Researcher: The target is a DUF2491 family protein from Pseudomonas.

Target sequence: MGWLKRAMGLEAPQASGKASMSDEPKLPMGLALGRMICFKADVKALLVGSTEIVVPDDDKVMAIGEVDLGKGMRLVRCYLDNDDYFVQFVMSGPSEDDIDDIILFGYHDVKTLASKSELLRMIGPSSKIGMPYYELEGIEYARQWGTEDGQTEMTALTENVTSTSDGSYPVYHDCVLYARDLDLTNRREFLVLSAETDEPGNISLSTAVGVTLQLTDISVL

Starting minibinder sequence: NRIEELDDELQRLFSWFISLVRAQEAAEQGERYKYGPSEEDRSYEGFEEREELLTSGSAAEADAMADRVLEQMAEVRAELAEAREEEEEEQQ

Modelled complex:
């Protein structure tokens, strides 16, 4: 119930301890940098017209991000070579088979911020980020974290990224998760808005739309 | 370890910076910042001073503190770079 429990506002992420070298968690589906994620034609056809995300072509994993959510829960984000998509796995244990959820995320917008005043306009009270409902291009999503009637604080997540080109580095997130039900069995559409900073000190605001995948929707080569 | 502690501190400072930017805009609009820090932030040194600034501070005070937090983040980044360089040297 990890990611879904957090998505329902039941539990905030916990500060993580250092992972033991002897207990390193496994990546799902044998994923590694350079492996190919393939999206089946059936899922592409199923999702057309039902979601705002377009399923991409099969592509290589060029970076893997990991987030410790505490209590044995973790996120694994597989960033594709196209730069527009990542596949997120919600893991409930250390085994590669401990997959609770799979979400295909596509970036709607990524903006590197030049100034504090630009950030203030985009995340402050005149922005809807953190309100119980958020509208993107005419579509309404419901906030998944927090119980406030008004704007909620953003949730801190530290992502540890390993890439083919840049080695390993942290990315610091403050984000809000939204979702809406789809007219499809056991599939939801997600919206993540994330303020991010990296090791050089860049600050960006990203907006990503995601859709539930089933394990049988993808394969890894 | 030291790298893990610095990473945690940088994340906390970034979250604090985000809160201050939100508090600044609220104050500019004649409103009060309506959110408290997270439960995890309550154990951080200076929590009560932060909470008072978010809820009662002027836009100018929030702006000035946000600038100071950015300076603190730059200092932590410098400490992180030193700690990582030391770790790499020990592993060679």
């Amino acid at each position: 119930m990890g990611w879904l429990k957090r998505a329902m506002g039941l539990e905030a992420p916990q500060a993580s301890g250092k992972a033991s070298m002897s207990d390193e968690p496994k990546l799902p589906m044998g994923l590694a940098l350079g492996r190919m994620i393939c999206f089946k034609a059936d899922v592409k056809a199923l999702l057309v017209g039902s979601t705002e995300i377009v399923v991409p072509d099969d592509d290589k994993v060029m970076a893997i991000g990991e987030v410790d959510l505490g209590k044995g829960m973790r996120l694994v984000r597989c960033y594709l070579d196209n730069d527009d998509y990542f596949v997120q796995f919600v893991m409930s244990g250390p085994s590669e088979d401990d997959i609770d959820d799979i979400i295909l995320f596509g970036y709607h917008d990524v903006k590197t911020l030049a100034s504090k005043s630009e950030l203030l306009r985009m995340i402050g009270p005149s922005s809807k980020i953190g309100m119980p409902y958020y509208e993107l291009e005419g579509i309404e999503y419901a906030r998944q974290w927090g119980t406030e009637d008004g704007q909620t604080e953003m949730t801190a997540l530290t992502e540890n990224v390993t890439s083919t080109s840049d080695g390993s580095y942290p990315v610091y997130h403050d984000c809000v998760l939204y979702a809406r039900d789809l007219d499809l069995t056991n599939r939801r559409e997600f919206l993540v808005l994330s303020a991010e900073t990296d090791e050089p000190g860049n600050i960006s605001l990203s907006t990503a739309v995601g859709v539930t995948l089933q394990l049988t929707d993808i394969s890894v080569l | 370890n030291r790298i893990e502690e610095l990473d945690d501190e940088l994340q906390r400072l970034f979250s604090w910076f985000i809160s201050l930017v939100r508090a600044q805009e609220a104050a500019e609009q004649g409103e009060r910042y309506k959110y408290g820090p997270s439960e995890e932030d309550r154990s951080y040194e200076g929590f009560e001073e932060r909470e008072e600034l978010l809820t009662s501070g002027s836009a100018a005070e929030a702006d000035a503190m946000a600038d100071r937090v950015l300076e603190q983040m730059a200092e932590v980044r410098a400490e992180l770079a030193e700690a990582r360089e030391e770790e790499e040297e020990e592993q060679q």

Modeller: All structures and binding outcomes here are computed predictions, not measurements.

Researcher: Would aspartate in place of Glu25, in the binder's first helix, compromise its hold on the target?

Modeller: Unlikely; the predicted hold stays about the same. The shorter acid still lies against target Leu120, Gly124 and Pro125, but loses hydrogen bonds to Ser126 and the Gly124 backbone, suggesting these are dispensable. The starting design remains the current lead.

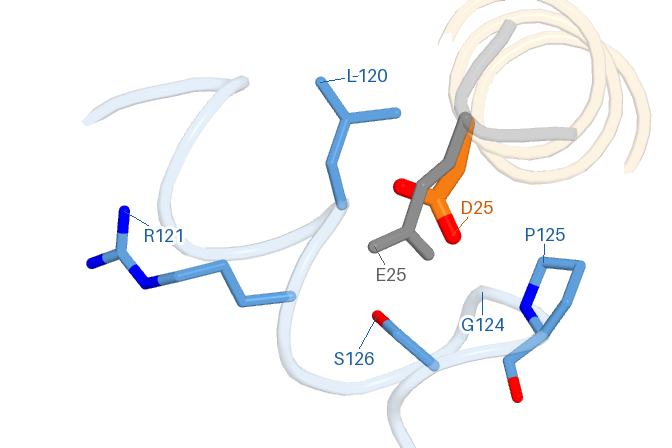
Aspartate (orange) in place of Glu25 (gray), with target residues in blue, including Leu120, Gly124, Pro125 and Ser126. Only one of the repeated predictions is pictured each time, with dashes for its possible hydrogen bonds; only those that persist from model to model count as bonds in the text.

Researcher: Would lysine in place of Gly36, in a binder loop, be expected to raise or lower binding?

Modeller: Raise it, most likely. Glycine only grazes target Glu153, whereas lysine hydrogen-bonds to it through its backbone and rests against Glu148. A positive side chain plausibly suits this acidic patch, even though some contacts disappear, including binder Gln11's hydrogen bond to target Asp174. Lys36 is carried forward.

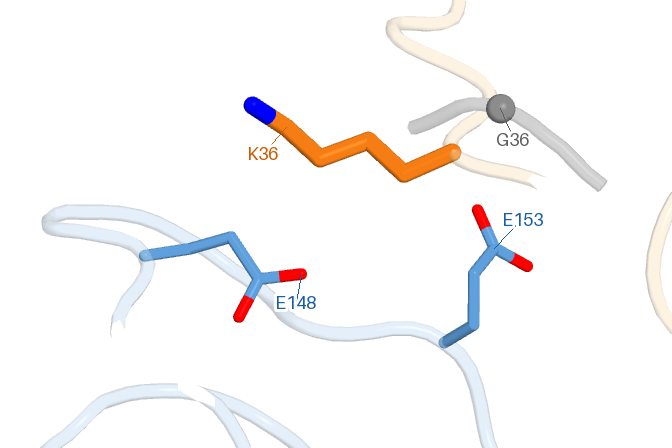
Lysine in place of Gly36, with target Glu148 and Glu153.

Researcher: If isoleucine in place of Asn1 were the only difference from the current lead, would binding remain the same?

Modeller: Yes, it is predicted to stay much the same. Neither residue at the binder's N-terminus makes lasting contact with the target, so Asn1 stays.

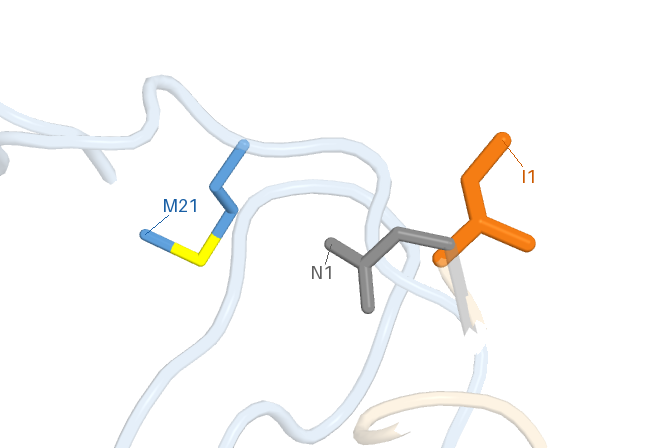
Isoleucine in place of Asn1, with target Met21.

Researcher: Would asparagine in place of Asp63, in the binder's fourth helix, loosen its hold?

Modeller: Probably not; the modelled hold is similar. The salt bridge to target Lys116 becomes a neutral hydrogen bond, and the backbone hydrogen bond survives, which may make the charge unnecessary. Asp63 is retained.

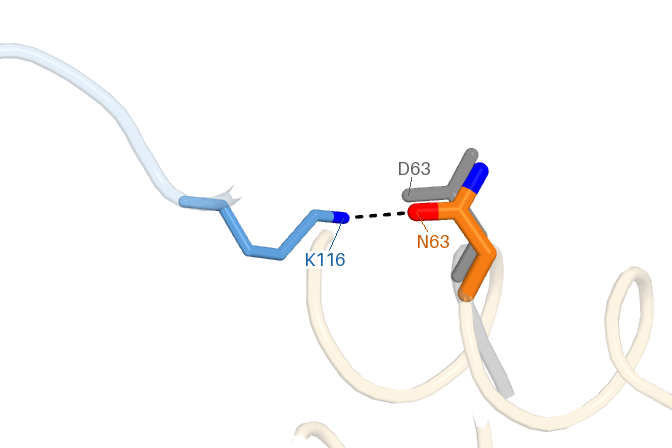
Asparagine in place of Asp63, with target Lys116.

Researcher: Relative to the current lead, would histidine in place of Leu10, in the first helix, raise or lower binding?

Modeller: It is expected to raise it. Both side chains sit against target Tyr172, and histidine's ring may suit that aromatic neighbour better. Meanwhile, binder Arg77 settles against target Glu199 but loses hydrogen bonds to Thr197 and the Asp198 backbone, so the contacts offer no clear explanation. His10 joins the current lead.

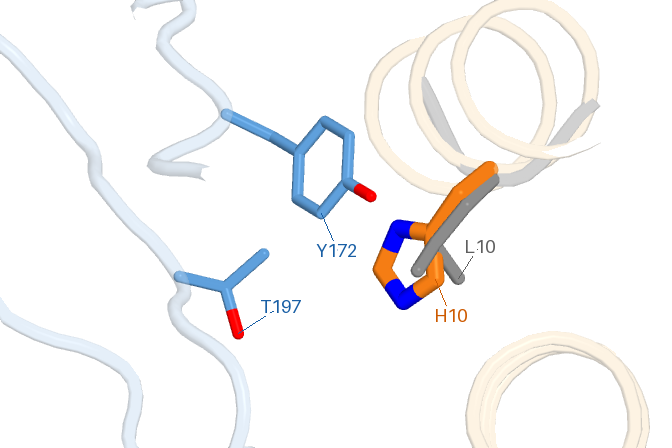
Histidine in place of Leu10, with target Tyr172 and Thr197.

Researcher: With histidine in place of Arg22 in that helix as the only change, would binding stay the same?

Modeller: No, predicted binding falls sharply. Arginine hydrogen-bonds to the target backbone at Ile123, Ile129 and Thr152, and lies against Ile123, Gln151 and Met154. Histidine keeps only the Ile123 contacts, apparently lacking the reach and hydrogen-bond donors to bridge these segments. Arg22 stays.

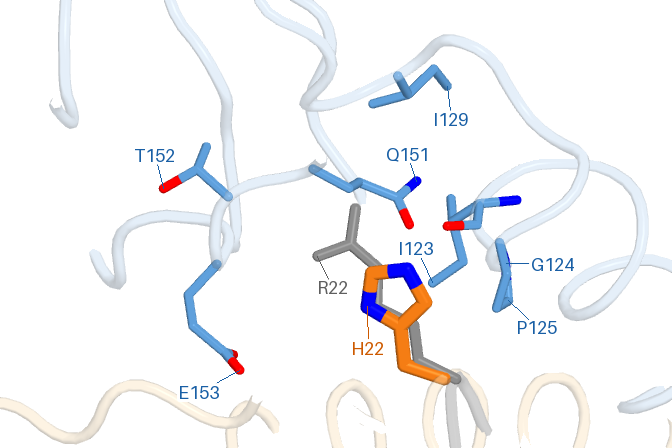
Histidine in place of Arg22, with target residues including Ile123, Ile129, Gln151 and Thr152.

Researcher: Would histidine in place of Arg84, in the fourth helix, compromise the binder's hold?

Modeller: Unlikely; the computed hold hardly changes. Arginine leans on target Pro170, while histidine has no consistent partner, so that contact seems to contribute little. The current lead keeps Arg84.

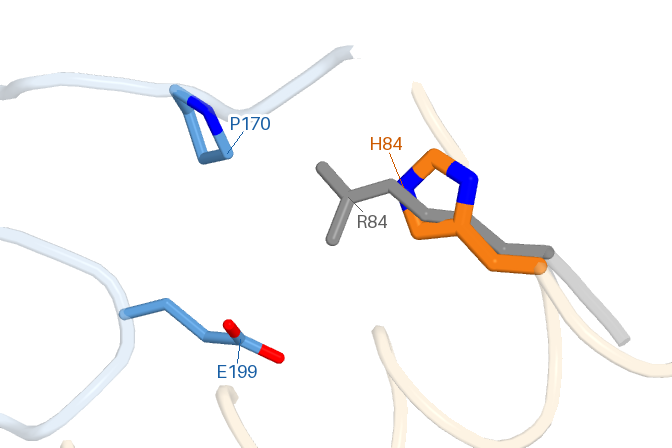
Histidine in place of Arg84, with target Pro170 and Glu199.

Researcher: Would leucine in place of Val21, in the binder's first helix, strengthen or weaken binding?

Modeller: Strengthen it, according to the prediction. Both touch target Leu119 and Leu120, but leucine trades Ile123 for Lys116. Its longer hydrophobic side chain may fit this target helix better, and leucine generally favors helices more than valine does. Nearby, binder Glu25 gains a hydrogen bond to the target's Ser126 backbone, while binder Phe17 loses touch with target Leu119. Leu21 is carried forward.

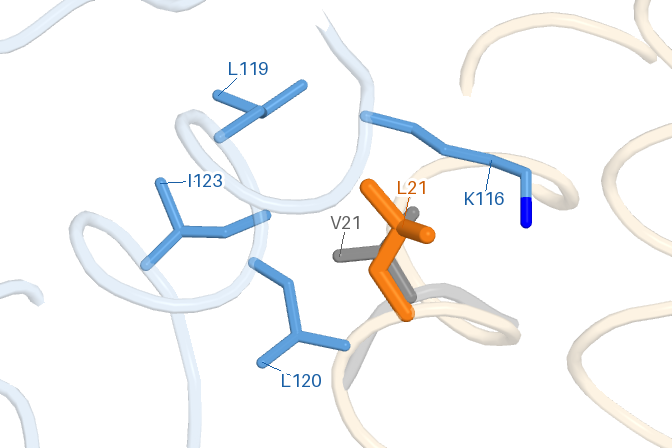
Leucine in place of Val21, with target Lys116, Leu119, Leu120 and Ile123.

Researcher: If asparagine in place of Gln11, also in the first helix, were the only difference, would binding hold steady?

Modeller: No, a large decrease is predicted. Asparagine still touches target Ala156 and hydrogen-bonds to Thr158, but loses the packing against Tyr172 and the hydrogen bond to the His173 backbone. The amide is the same, so the shorter reach is probably responsible. Gln11 stays.

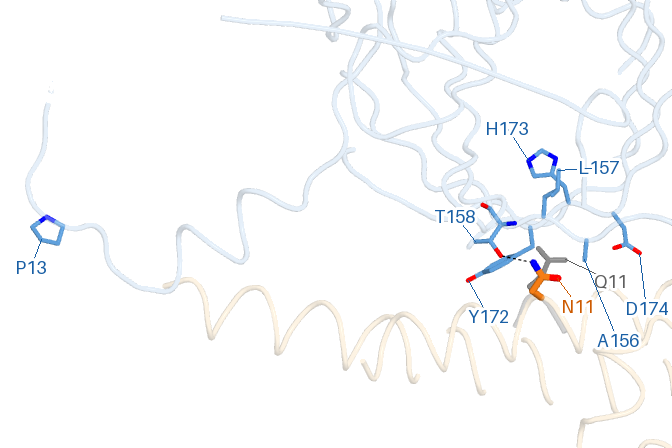
Asparagine in place of Gln11, with target residues including Ala156, Thr158, Tyr172 and His173.

Researcher: Would phenylalanine in place of Ala26, further along that helix, compromise the hold?

Modeller: Yes, the predicted hold weakens. The ring presses on target Pro125, which alanine merely brushes, and new contacts form elsewhere. However, binder Arg22 loses contact with target Met154, and binder Glu25 loses its bond to the target's Ser126 backbone. The bulk may disturb its neighbours' fit, so Ala26 is retained.

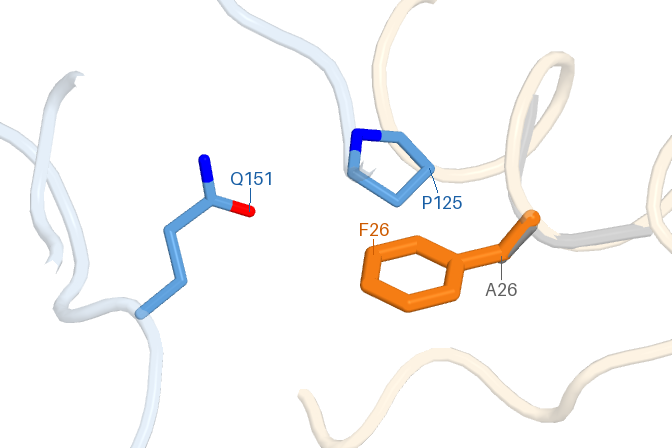
Phenylalanine in place of Ala26, with target Pro125 and Gln151.

Researcher: Would lysine in place of Arg84, in the binder's fourth helix, raise or lower binding?

Modeller: Neither; expected binding is about the same. In the current lead, arginine only skims target Pro170 and Glu199. Lysine forms a salt bridge with Glu199 and a hydrogen bond to the target's Ser168 backbone, but competition from water may cancel the benefit. The substitution is not kept.

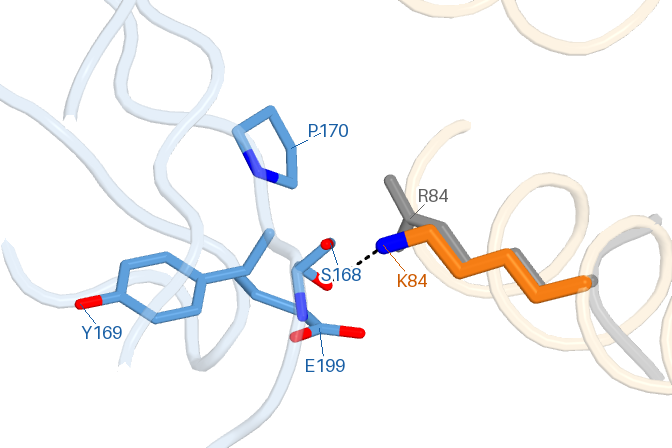
Lysine in place of Arg84, with target Ser168, Tyr169, Pro170 and Glu199.

Researcher: With only lysine in place of Glu40, in the binder's second helix, would binding remain the same?

Modeller: Yes, roughly, in the prediction. Glancing contacts with target Ala12, Pro13 and Gln14 give way to a hydrogen bond to the Ala15 backbone. That target loop may be too flexible to offer much grip. Glu40 stays.

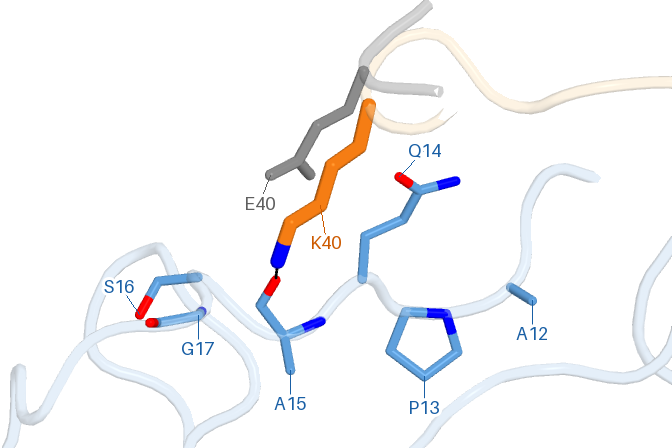
Lysine in place of Glu40, with target residues Ala12 through Gly17.

Researcher: Would proline in place of Glu25, in the first helix, loosen the binder's hold?

Modeller: Yes, the modelled hold is far weaker, and the binder sits differently on the target. The position loses its contacts with target Leu120, Gly124, Pro125 and Ser126. Proline lacks the backbone amide hydrogen a helix relies on, so it may distort the main binding helix. Glu25 is retained.

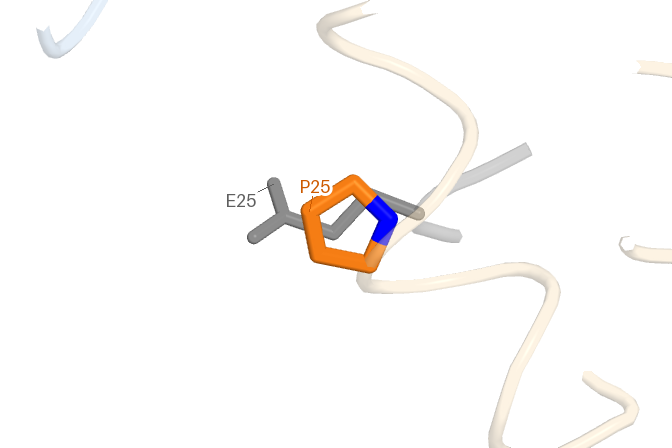
Proline in place of Glu25, with the earlier binder overlaid on the new pose and no target residue near enough to draw.

Researcher: Would alanine in place of Glu4, early in that helix, raise or lower binding?

Modeller: Neither, by the prediction. Glutamate hardly reaches target Ala15 and Gly17, and alanine makes no stable contact, so there seems little to lose. The current lead is unchanged.

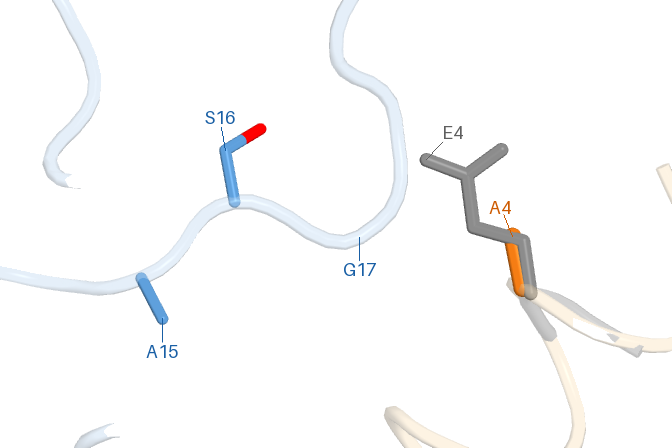
Alanine in place of Glu4, with target Ala15, Ser16 and Gly17.

Researcher: If aspartate in place of Glu25 were the only difference from the current lead as it now stands, would binding remain the same?

Modeller: Yes, predicted binding is again similar. Aspartate preserves the contacts with target Leu120, Gly124, Pro125 and the Ser126 backbone. It gains a hydrogen bond to the Ser126 side chain as binder Gln29 loses its own, perhaps an even trade. Glu25 stays.

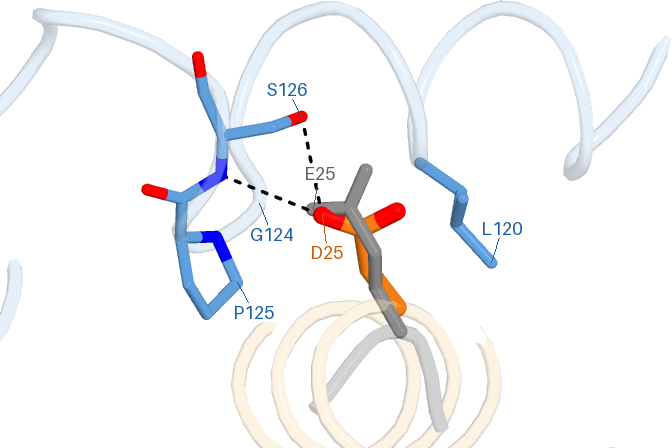
Aspartate in place of Glu25, with target Leu120, Gly124, Pro125 and Ser126.

Researcher: Would lysine in place of Glu4, in the first helix, compromise the binder's hold?

Modeller: Unlikely; the expected hold is about the same. Lysine rests against target Gly17, which glutamate only grazes. Negative, neutral and positive residues fare alike, suggesting charge matters little here. Glu4 is retained.

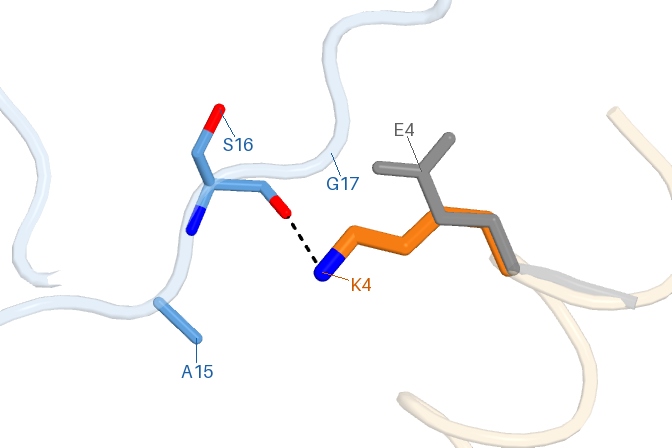
Lysine in place of Glu4, with target Ala15, Ser16 and Gly17.

Researcher: Which design comes out best overall?

Modeller: The one carrying His10, Leu21 and Lys36, which is predicted to bind far better than the starting design.

Final sequence: NRIEELDDEHQRLFSWFISLLRAQEAAEQGERYKYKPSEEDRSYEGFEEREELLTSGSAAEADAMADRVLEQMAEVRAELAEAREEEEEEQQ

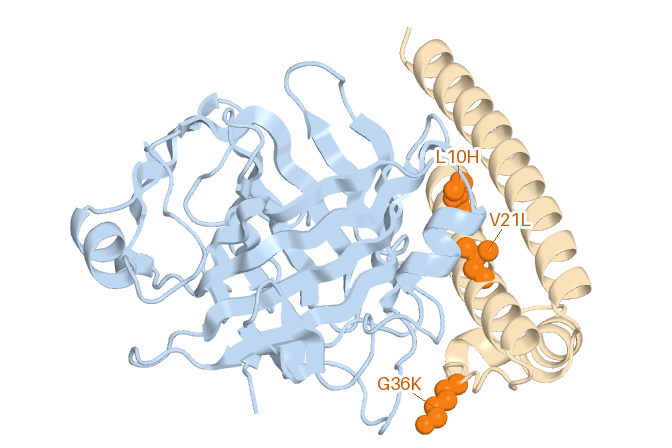
The final complex, with the target pale blue, the binder pale orange, and binder His10, Leu21 and Lys36 as orange spheres.

Researcher: What does this target want from a binder?

Modeller: The predictions favor an interface carried by the first helix, with long polar side chains that reach the target's backbone: glutamine at 11 and arginine at 22. They also favor histidine at 10 beside target Tyr172, leucine at 21 against target Leu119 and Leu120, and lysine at loop position 36 by the target's acidic Glu148 and Glu153.

Binder Phe14, Phe17 and Ile18 supply hydrophobic packing in the model, though no substitution tests them. Binder Asp63 and Asp67 pair with target Lys116, and a neutral amide also serves at 63.

The predictions argue against shorter side chains at 11 and 22, a bulky ring at 26 and proline at 25. Substitutions at 1, 4, 40 and 84 make little predicted difference, even when they add contacts.